# Designing a minibinder against an archaeal DUF86 domain-containing protein

Target: MKADRERLAKIIGDIEKYFADLEVLDLRRQDLSEKRNFYAASMLLFSLLNRMIDLGEELVFMKKLSIPDSYKMIFTLLARGKIISQSQATKLIDLVHARNLLAHEYQDFGEEEVWEILQQVVVIKEFVDSAKNIIKSHKE

Starting binder: DRLERRRERFREMKRDMLNMMLPAIFSMIKEGMPEEEIAEAVKIFFSIFSRMEEDYFRDEEEER

Computed backbone of the complex, before any changes:
């Protein structure tokens, strides 16, 4: 439907804004020793990971796949539907795990845990490209 | 159905962000960090929280 495509485009735009914020920070590993950088990165990552999940859920619904019973199932369904590769799904599911750790175990996070997530989120850019191609193919 | 799933995710998101922010602020207070640094961290948390809230509010406006 047209409304589904507009919603996907808005979520993609939000993801791109969070990546732009991270790019402006231009963080190196050592910059995480400053609390302001540590918290800003953590919150931007959490926001980015949640919009990643939202994008995936909207694609599952738009493609009329099964109803996911977990955030991880979203990306399993997208791989089964050949919307993303199995390799992409594995990496995105690892990021769902990271999102859950941020939500529930953040008081145990150090600089290294945040840095690892910062290195992993680049896979979301590939996922966004896949979503953009789906939006392009529904232009009528 | 789809709207209610989005609303539930939004509530979960807000709860989870607060659960990240509040313990971090209390930890800074317990560690005796300077008040200026604590205030800066609070401003950062609320700035990003507000942006996230705006994103989800736009989603709800479109659903009417």
């Amino acid at each position: 439907m047209k409304a589904d495509r507009e919603r996907l485009a808005k979520i993609i735009g939000d993801i791109e804004k969070y990546f732009a914020d991270l790019e402006v920070l231009d963080l190196r590993r050592q910059d995480l020793s400053e609390k302001r950088n540590f918290y800003a990165a953590s919150m931007l990552l959490f926001s980015l990971l949640n919009r990643m999940i939202d994008l995936g859920e909207e694609l599952v619904f738009m493609k009329k796949l099964s109803i996911p019973d977990s955030y991880k199932m979203i990306f399993t369904l997208l791989a089964r539907g050949k919307i993303i590769s199995q390799s992409q799904a594995t990496k995105l599911i690892d990021l769902v795990h990271a999102r859950n750790l941020l939500a529930h175990e953040y008081q145990d996070f150090g600089e290294e845990e945040v840095w690892e997530i910062l290195q992993q989120v680049v896979v979301i850019k590939e996922f966004v490209d896949s979503a953009k191609n789906i939006i392009k193919s529904h232009k009528e | 159905d789809r709207l209610e799933r989005r609303r539930e995710r939004f509530r979960e998101m807000k709860r989870d962000m607060l659960n990240m922010m509040l313990p971090a602020i209390f930890s800074m207070i317990k560690e005796g960090m300077p008040e200026e640094e604590i205030a800066e961290a609070v401003k950062i948390f609320f700035s990003i929280f507000s942006r996230m809230e705006e994103d989800y509010f736009r989603d709800e406006e479109e659903e009417r």

The site is largely helical. On the target, Y39, M43, L44, F46 and Y106 form a hydrophobic patch, with charged residues such as R7, D14, D21, K35, D54, E58 and R99 around it. Every structure and binding outcome here is computed, not measured.

Replacements are always in the binder. Each mutant is made from the baseline, the best design so far, and compared with it.

## The hydrophobic patch and its charged borders

Binder M20 lies against target F46, L102 and Y106, and E31 grazes target K35. Do M20L and E31S improve binding over the baseline?

Prediction: No, binding declines. L20 moves to target S42, M43 and F109, while S31 still grazes K35. Binder M28 also leaves target Y39, so repacking may be the cost.

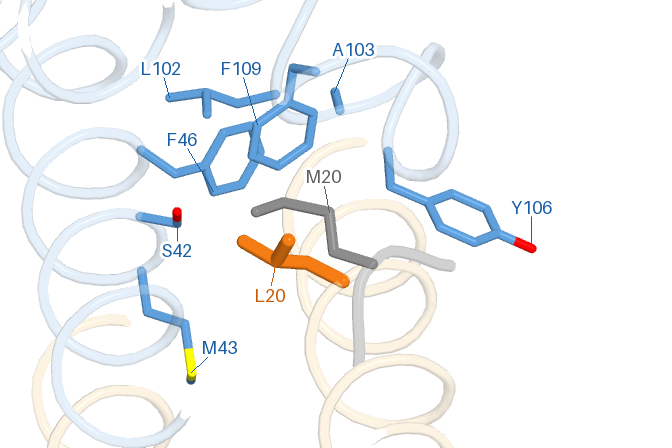
M20L near target S42, M43 and F46, with the old side chain gray, the new one orange and target residues blue. Here and below, any dashes link polar atoms that lie close in one sampled model; some don't hold up in repeat predictions, and the text doesn't count them.

Binder R6 forms a salt bridge with target E58, A24 touches target Y39, and binder R51 pairs with target D21. Are R6V, A24G and R51N likely to reinforce the interaction?

Prediction: No, it is likely much undermined. The binder adopts another pose, with no lasting contact from any new residue. Losing two salt bridges may remove what holds it in register.

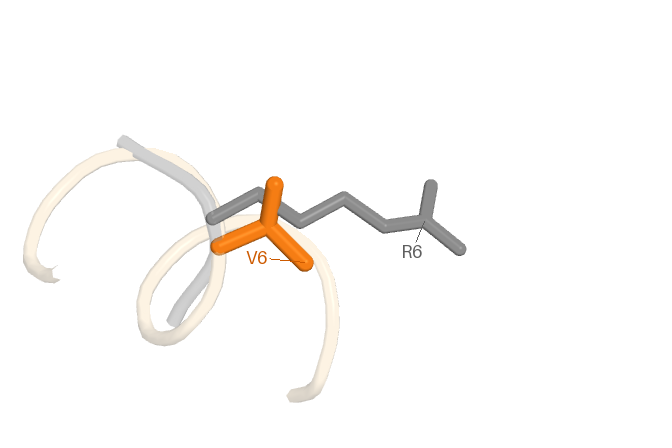
R6V, with the old binder laid onto the new pose and no target residue near enough to draw.

Binder R6 pairs with target E58, E12 hydrogen-bonds to target Y71, and E62 pairs with target K10. Do R6N, E12N and E62N make the association less stable?

Prediction: Yes, it becomes less stable. N62 hydrogen-bonds to target K10, but N6 and N12 make no lasting contact, probably because asparagine is too short.

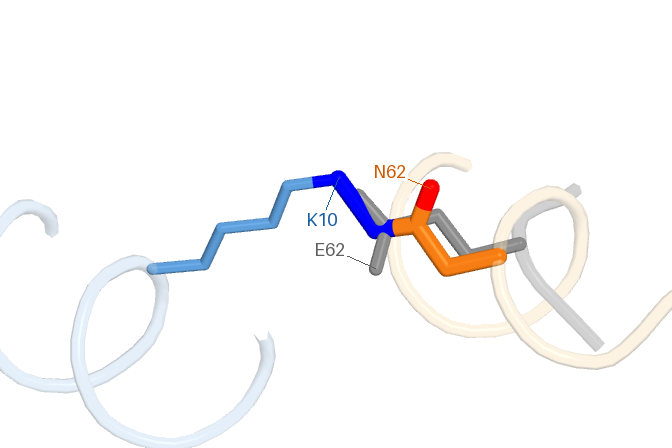
E62N beside target K10.

Binder R9 engages target D54, E57 and Y71, near R6's bridge to target E58. Is binding better with R6E and R9K?

Prediction: No, it declines sharply. No reliable pose emerges, so contacts cannot be read. A glutamate facing the acidic stretch could plausibly be repelled.

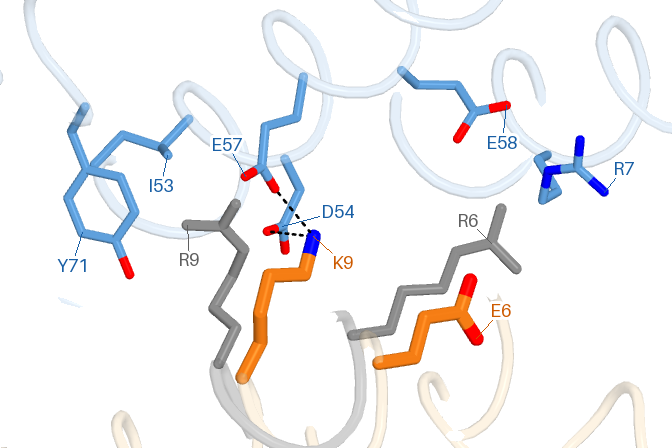
R6E and R9K with target R7, D54, E57, E58 and Y71.

Binder R2 pairs with target D4 and E58, A24 touches target Y39, and R58 pairs with target D14. Should R2S, A24M and R58E strengthen the interaction?

Prediction: No, it is likely weakened. M24 adds target M43 and Y106, and binder E58 pairs with target K10. These gains may not repay the arginines' lost salt bridges.

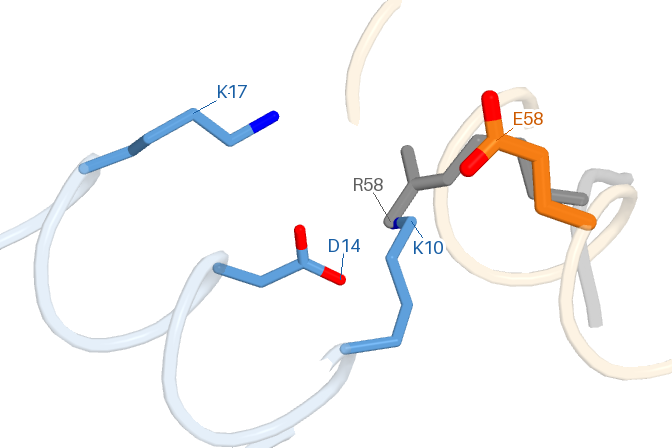
R58E near target K10, D14 and K17.

Binder R5 meets target E57 and F61, M17 rests on target M43 and F46, and binder R51 pairs with target D21. Do R5Y, M17A and R51N destabilize the complex?

Prediction: Yes, greatly. The pose shifts. Y5 reaches target I67 and P68, but A17 keeps only target F46, and N51 turns to target K10. Losing the bridge to D21 may contribute.

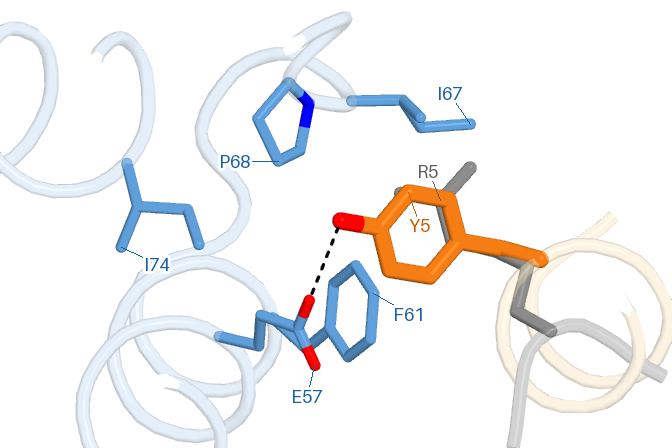
R5Y among target E57, F61, I67 and P68.

Binder A24 touches target Y39, and I48 sits against target M43 and L44. Does the A24Y, I48L mutant bind better than the baseline?

Prediction: No, it binds less well. L48 keeps both partners, and Y24 adds target S42, M43 and Y106. Contacts alone do not explain the decline, though the large ring may crowd the patch.

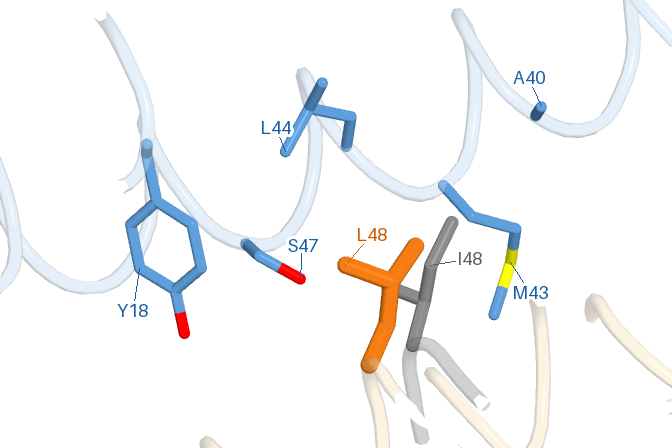
I48L beside target M43 and L44.

Binder M20 lies on target F46, L102 and Y106, P23 has no lasting contact, and D59 pairs with target R7 and R51. Are M20L, P23F and D59N likely to reinforce the interaction?

Prediction: Yes, it is likely reinforced, and this mutant becomes the baseline. F23 meets target Y39, Y106 and Q107, L20 covers target S42, M43 and Y106, and N59 gives up both salt bridges. Aromatic packing and removing a proline from the helix may both help, although no replacement is isolated.

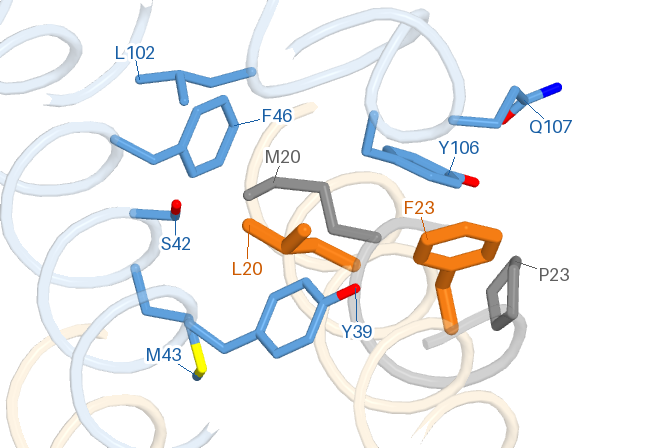
M20L and P23F with target Y39, S42, M43, Y106 and Q107.

## Around target F46, R99 and Y18

Binder D16 pairs with target R99, N19 grazes target Y106, and N59 brushes target R7 and its neighbours. Do D16N, N19L and N59W make the association less stable?

Prediction: Yes, stability falls. L19 rests on target Y106 and W59 on target I11 and D54. However, neutral N16 loses its salt bridge, as does binder R6, which may outweigh the added packing.

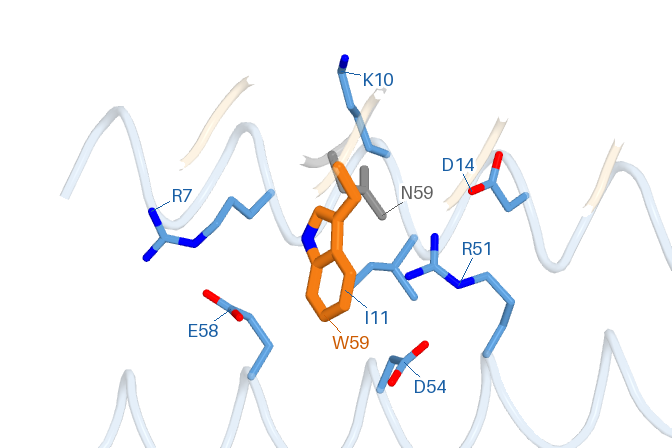
N59W near target I11, R51 and D54.

Binder M17 contacts target M43 and F46, while D55 hydrogen-bonds to target Y18 beside the like-charged D14. Do M17S and D55E improve binding?

Prediction: No, binding is on a par, and the baseline stays. S17 retains target F46, and E55 keeps both the hydrogen bond and the like-charged neighbour. A large side chain at 17 seems dispensable here.

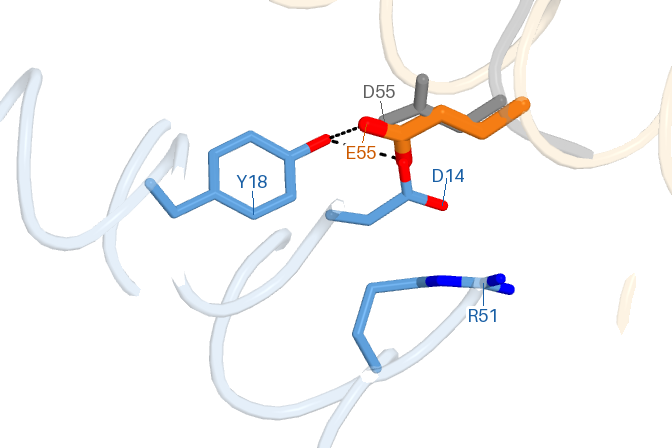
D55E near target D14, Y18 and R51.

Binder R2 meets target D4 and F61, and I48 lies against target A40, M43 and L44. Is the interaction likely strengthened by R2F and I48P?

Prediction: No, it is likely far weaker. F2 touches target E58 and F61 without a salt bridge, and P48 moves to target Y18 and S47. Proline probably distorts the second helix as well as abandoning the patch.

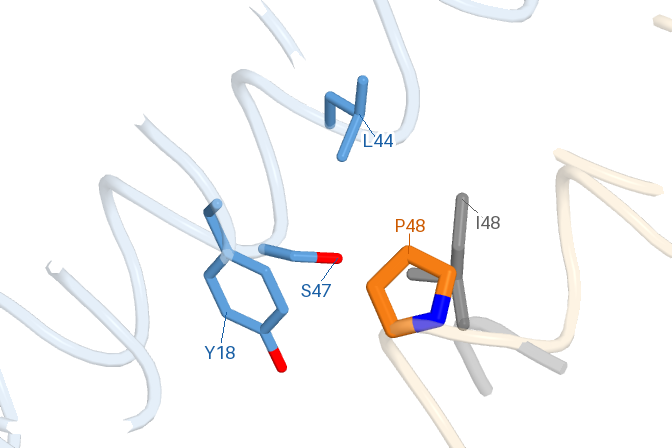
I48P near target Y18, L44 and S47, with the old binder laid onto the new pose.

Binder A41 touches target R36, F45 covers target Y39, A40 and M43, and binder R51 pairs with target D21. Do A41E, F45M and R51A destabilize the association?

Prediction: Yes, severely. E41 gains a salt bridge to target R36, but M45 keeps only target M43, and A51 loses the bridge to D21. Binder F23 also leaves target Y39, so stripping that ring of partners may be costly.

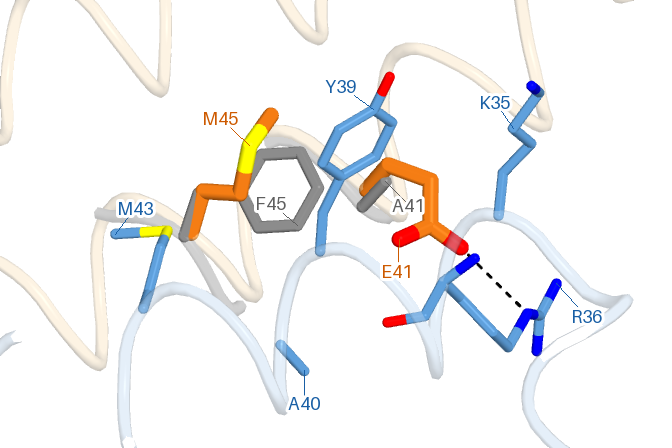
F45M and A41E with target R36, Y39, A40 and M43.

Binder D16 sits against target F46 and A103 while pairing with R99, and A24 touches target Y39. Is binding improved by D16E and A24I?

Prediction: No, it declines steeply. E16 keeps its salt bridge and adds target H104, and I24 adds target M43. Yet the pose shifts, suggesting that the larger side chains fit poorly.

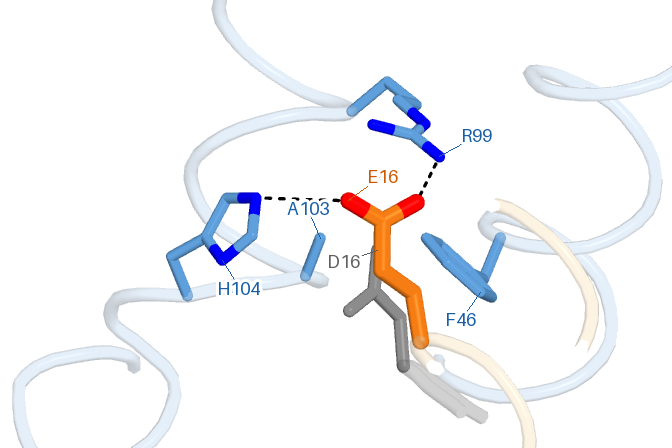
D16E among target F46, R99, A103 and H104.

## The edges of the site

Binder R6 pairs with target E58, and N59 lightly touches target R7, K10 and nearby residues. Are R6A and N59H likely to reinforce the interaction?

Prediction: No, it is likely undermined. A6 makes no lasting contact, and H59 only grazes the target. The missing salt bridge is a plausible cause, as in the other mutants lacking R6.

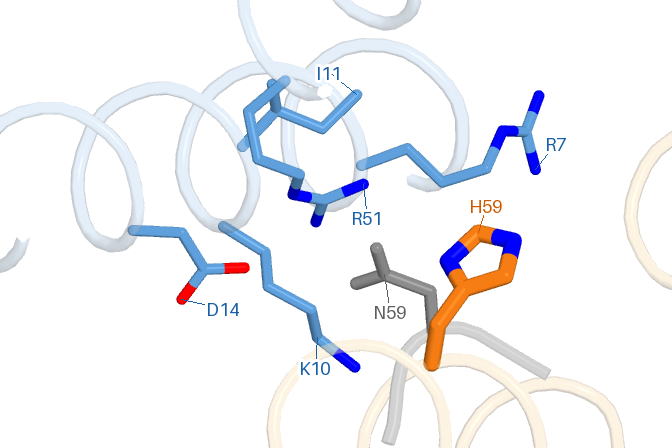
N59H near target R7 and K10.

Binder D1 has no lasting contact, D16 pairs with target R99, and F49 grazes target M43. Do D1E, D16N and F49L make the complex less stable?

Prediction: Yes, it is less stable. Neither E1 nor L49 engages the target. N16 keeps its packing but again loses the salt bridge, suggesting that this charge matters.

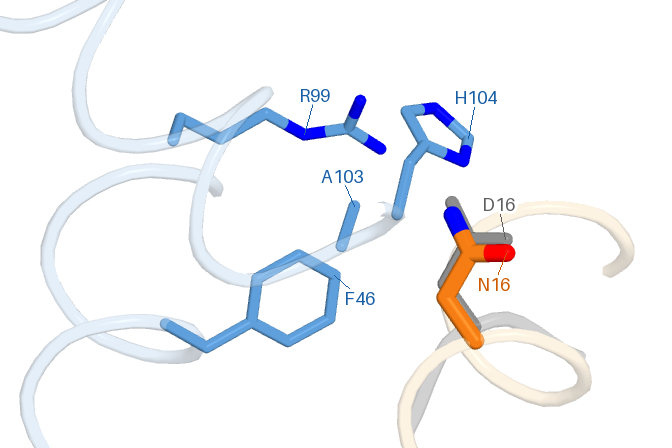
D16N with target F46, R99 and A103.

Binder D55 hydrogen-bonds to target Y18 beside D14, and E62 pairs with target K10. Do D55T and E62R bind better than the baseline?

Prediction: No, binding is about equal, and the baseline stays. T55 simply rests on target D14, and R62 hardly touches target K10. Relief of repulsion from D14 may offset the lost bonds, or these positions may matter little.

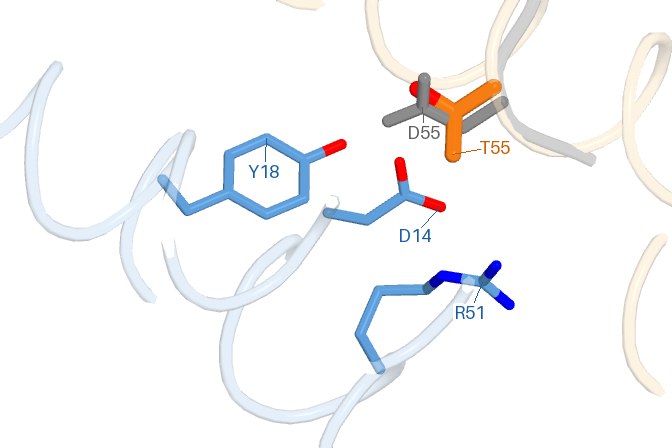
D55T near target D14, Y18 and R51.

Binder M13 lies against target F46 and N50, and S27 skims target K35 and Y39. Should M13T and S27D strengthen the interaction?

Prediction: Yes, it is likely strengthened, and this mutant becomes the baseline. D27 pairs with target K35 and hydrogen-bonds to target Y39. T13 keeps target N50, and its smaller size may permit binder R9's new hydrogen bonds to N50 and Y71. Either replacement could be responsible.

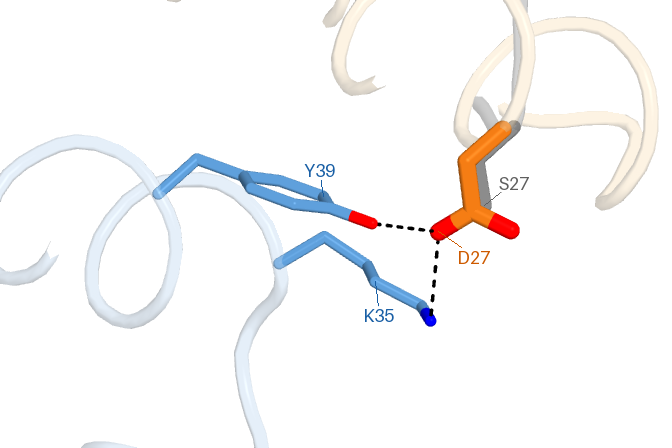
S27D beside target K35 and Y39.

Binder I25 has no lasting contact, I48 touches target A40, M43 and L44, and binder R51 meets target Y18 and D21. Do I25T, I48L and R51H destabilize the association?

Prediction: Yes, stability drops. T25 makes no contact and L48 keeps the same partners, while H51 only brushes target K17 and Y18. The lost bridge to D21 is the most visible explanation.

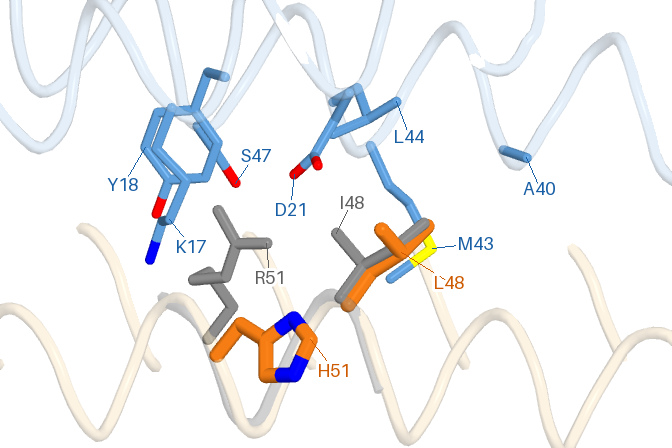
I48L and R51H with target K17, Y18, D21, M43 and L44.

## The whole interface

The best design carries M13T, M20L, P23F, S27D and D59N. Its interface is modelled with confidence, and its predicted binding is far better than the starting binder's.

Final binder: DRLERRRERFRETKRDMLNLMLFAIFDMIKEGMPEEEIAEAVKIFFSIFSRMEEDYFRNEEEER

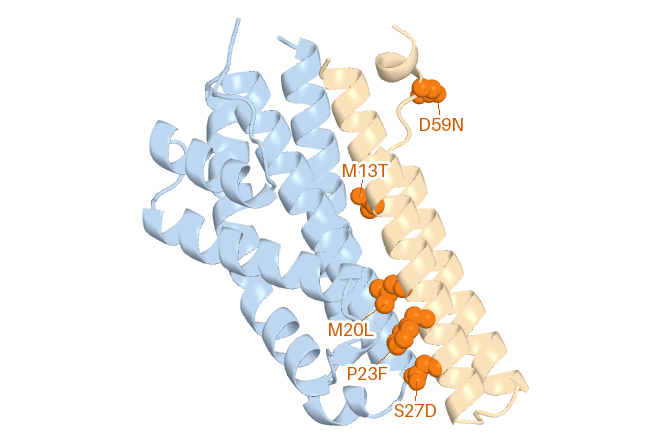
The final complex, with the target pale blue, the binder pale orange and side chains that differ from the start as orange spheres.

Because replacements come in groups, preferences at single positions are inferences. The predictions favor covering target Y39, M43 and Y106 with hydrophobic side chains: binder L20, F23, F45 and I48, with a small alanine at 24.

Around that patch, they favor matched charges. Binder R6, R9 and R51 reach target E58, D54 and D21, while binder D16 and D27 pair with target R99 and K35. A small threonine suits binder position 13, and positions 55 and 62 appear more tolerant.

They disfavor bulk at binder position 24, proline at 48, neutralizing or lengthening D16, and giving up the arginines at 2, 6 or 51. Extra contacts alone do not ensure better predicted binding, especially when the pose shifts or a salt bridge is lost elsewhere.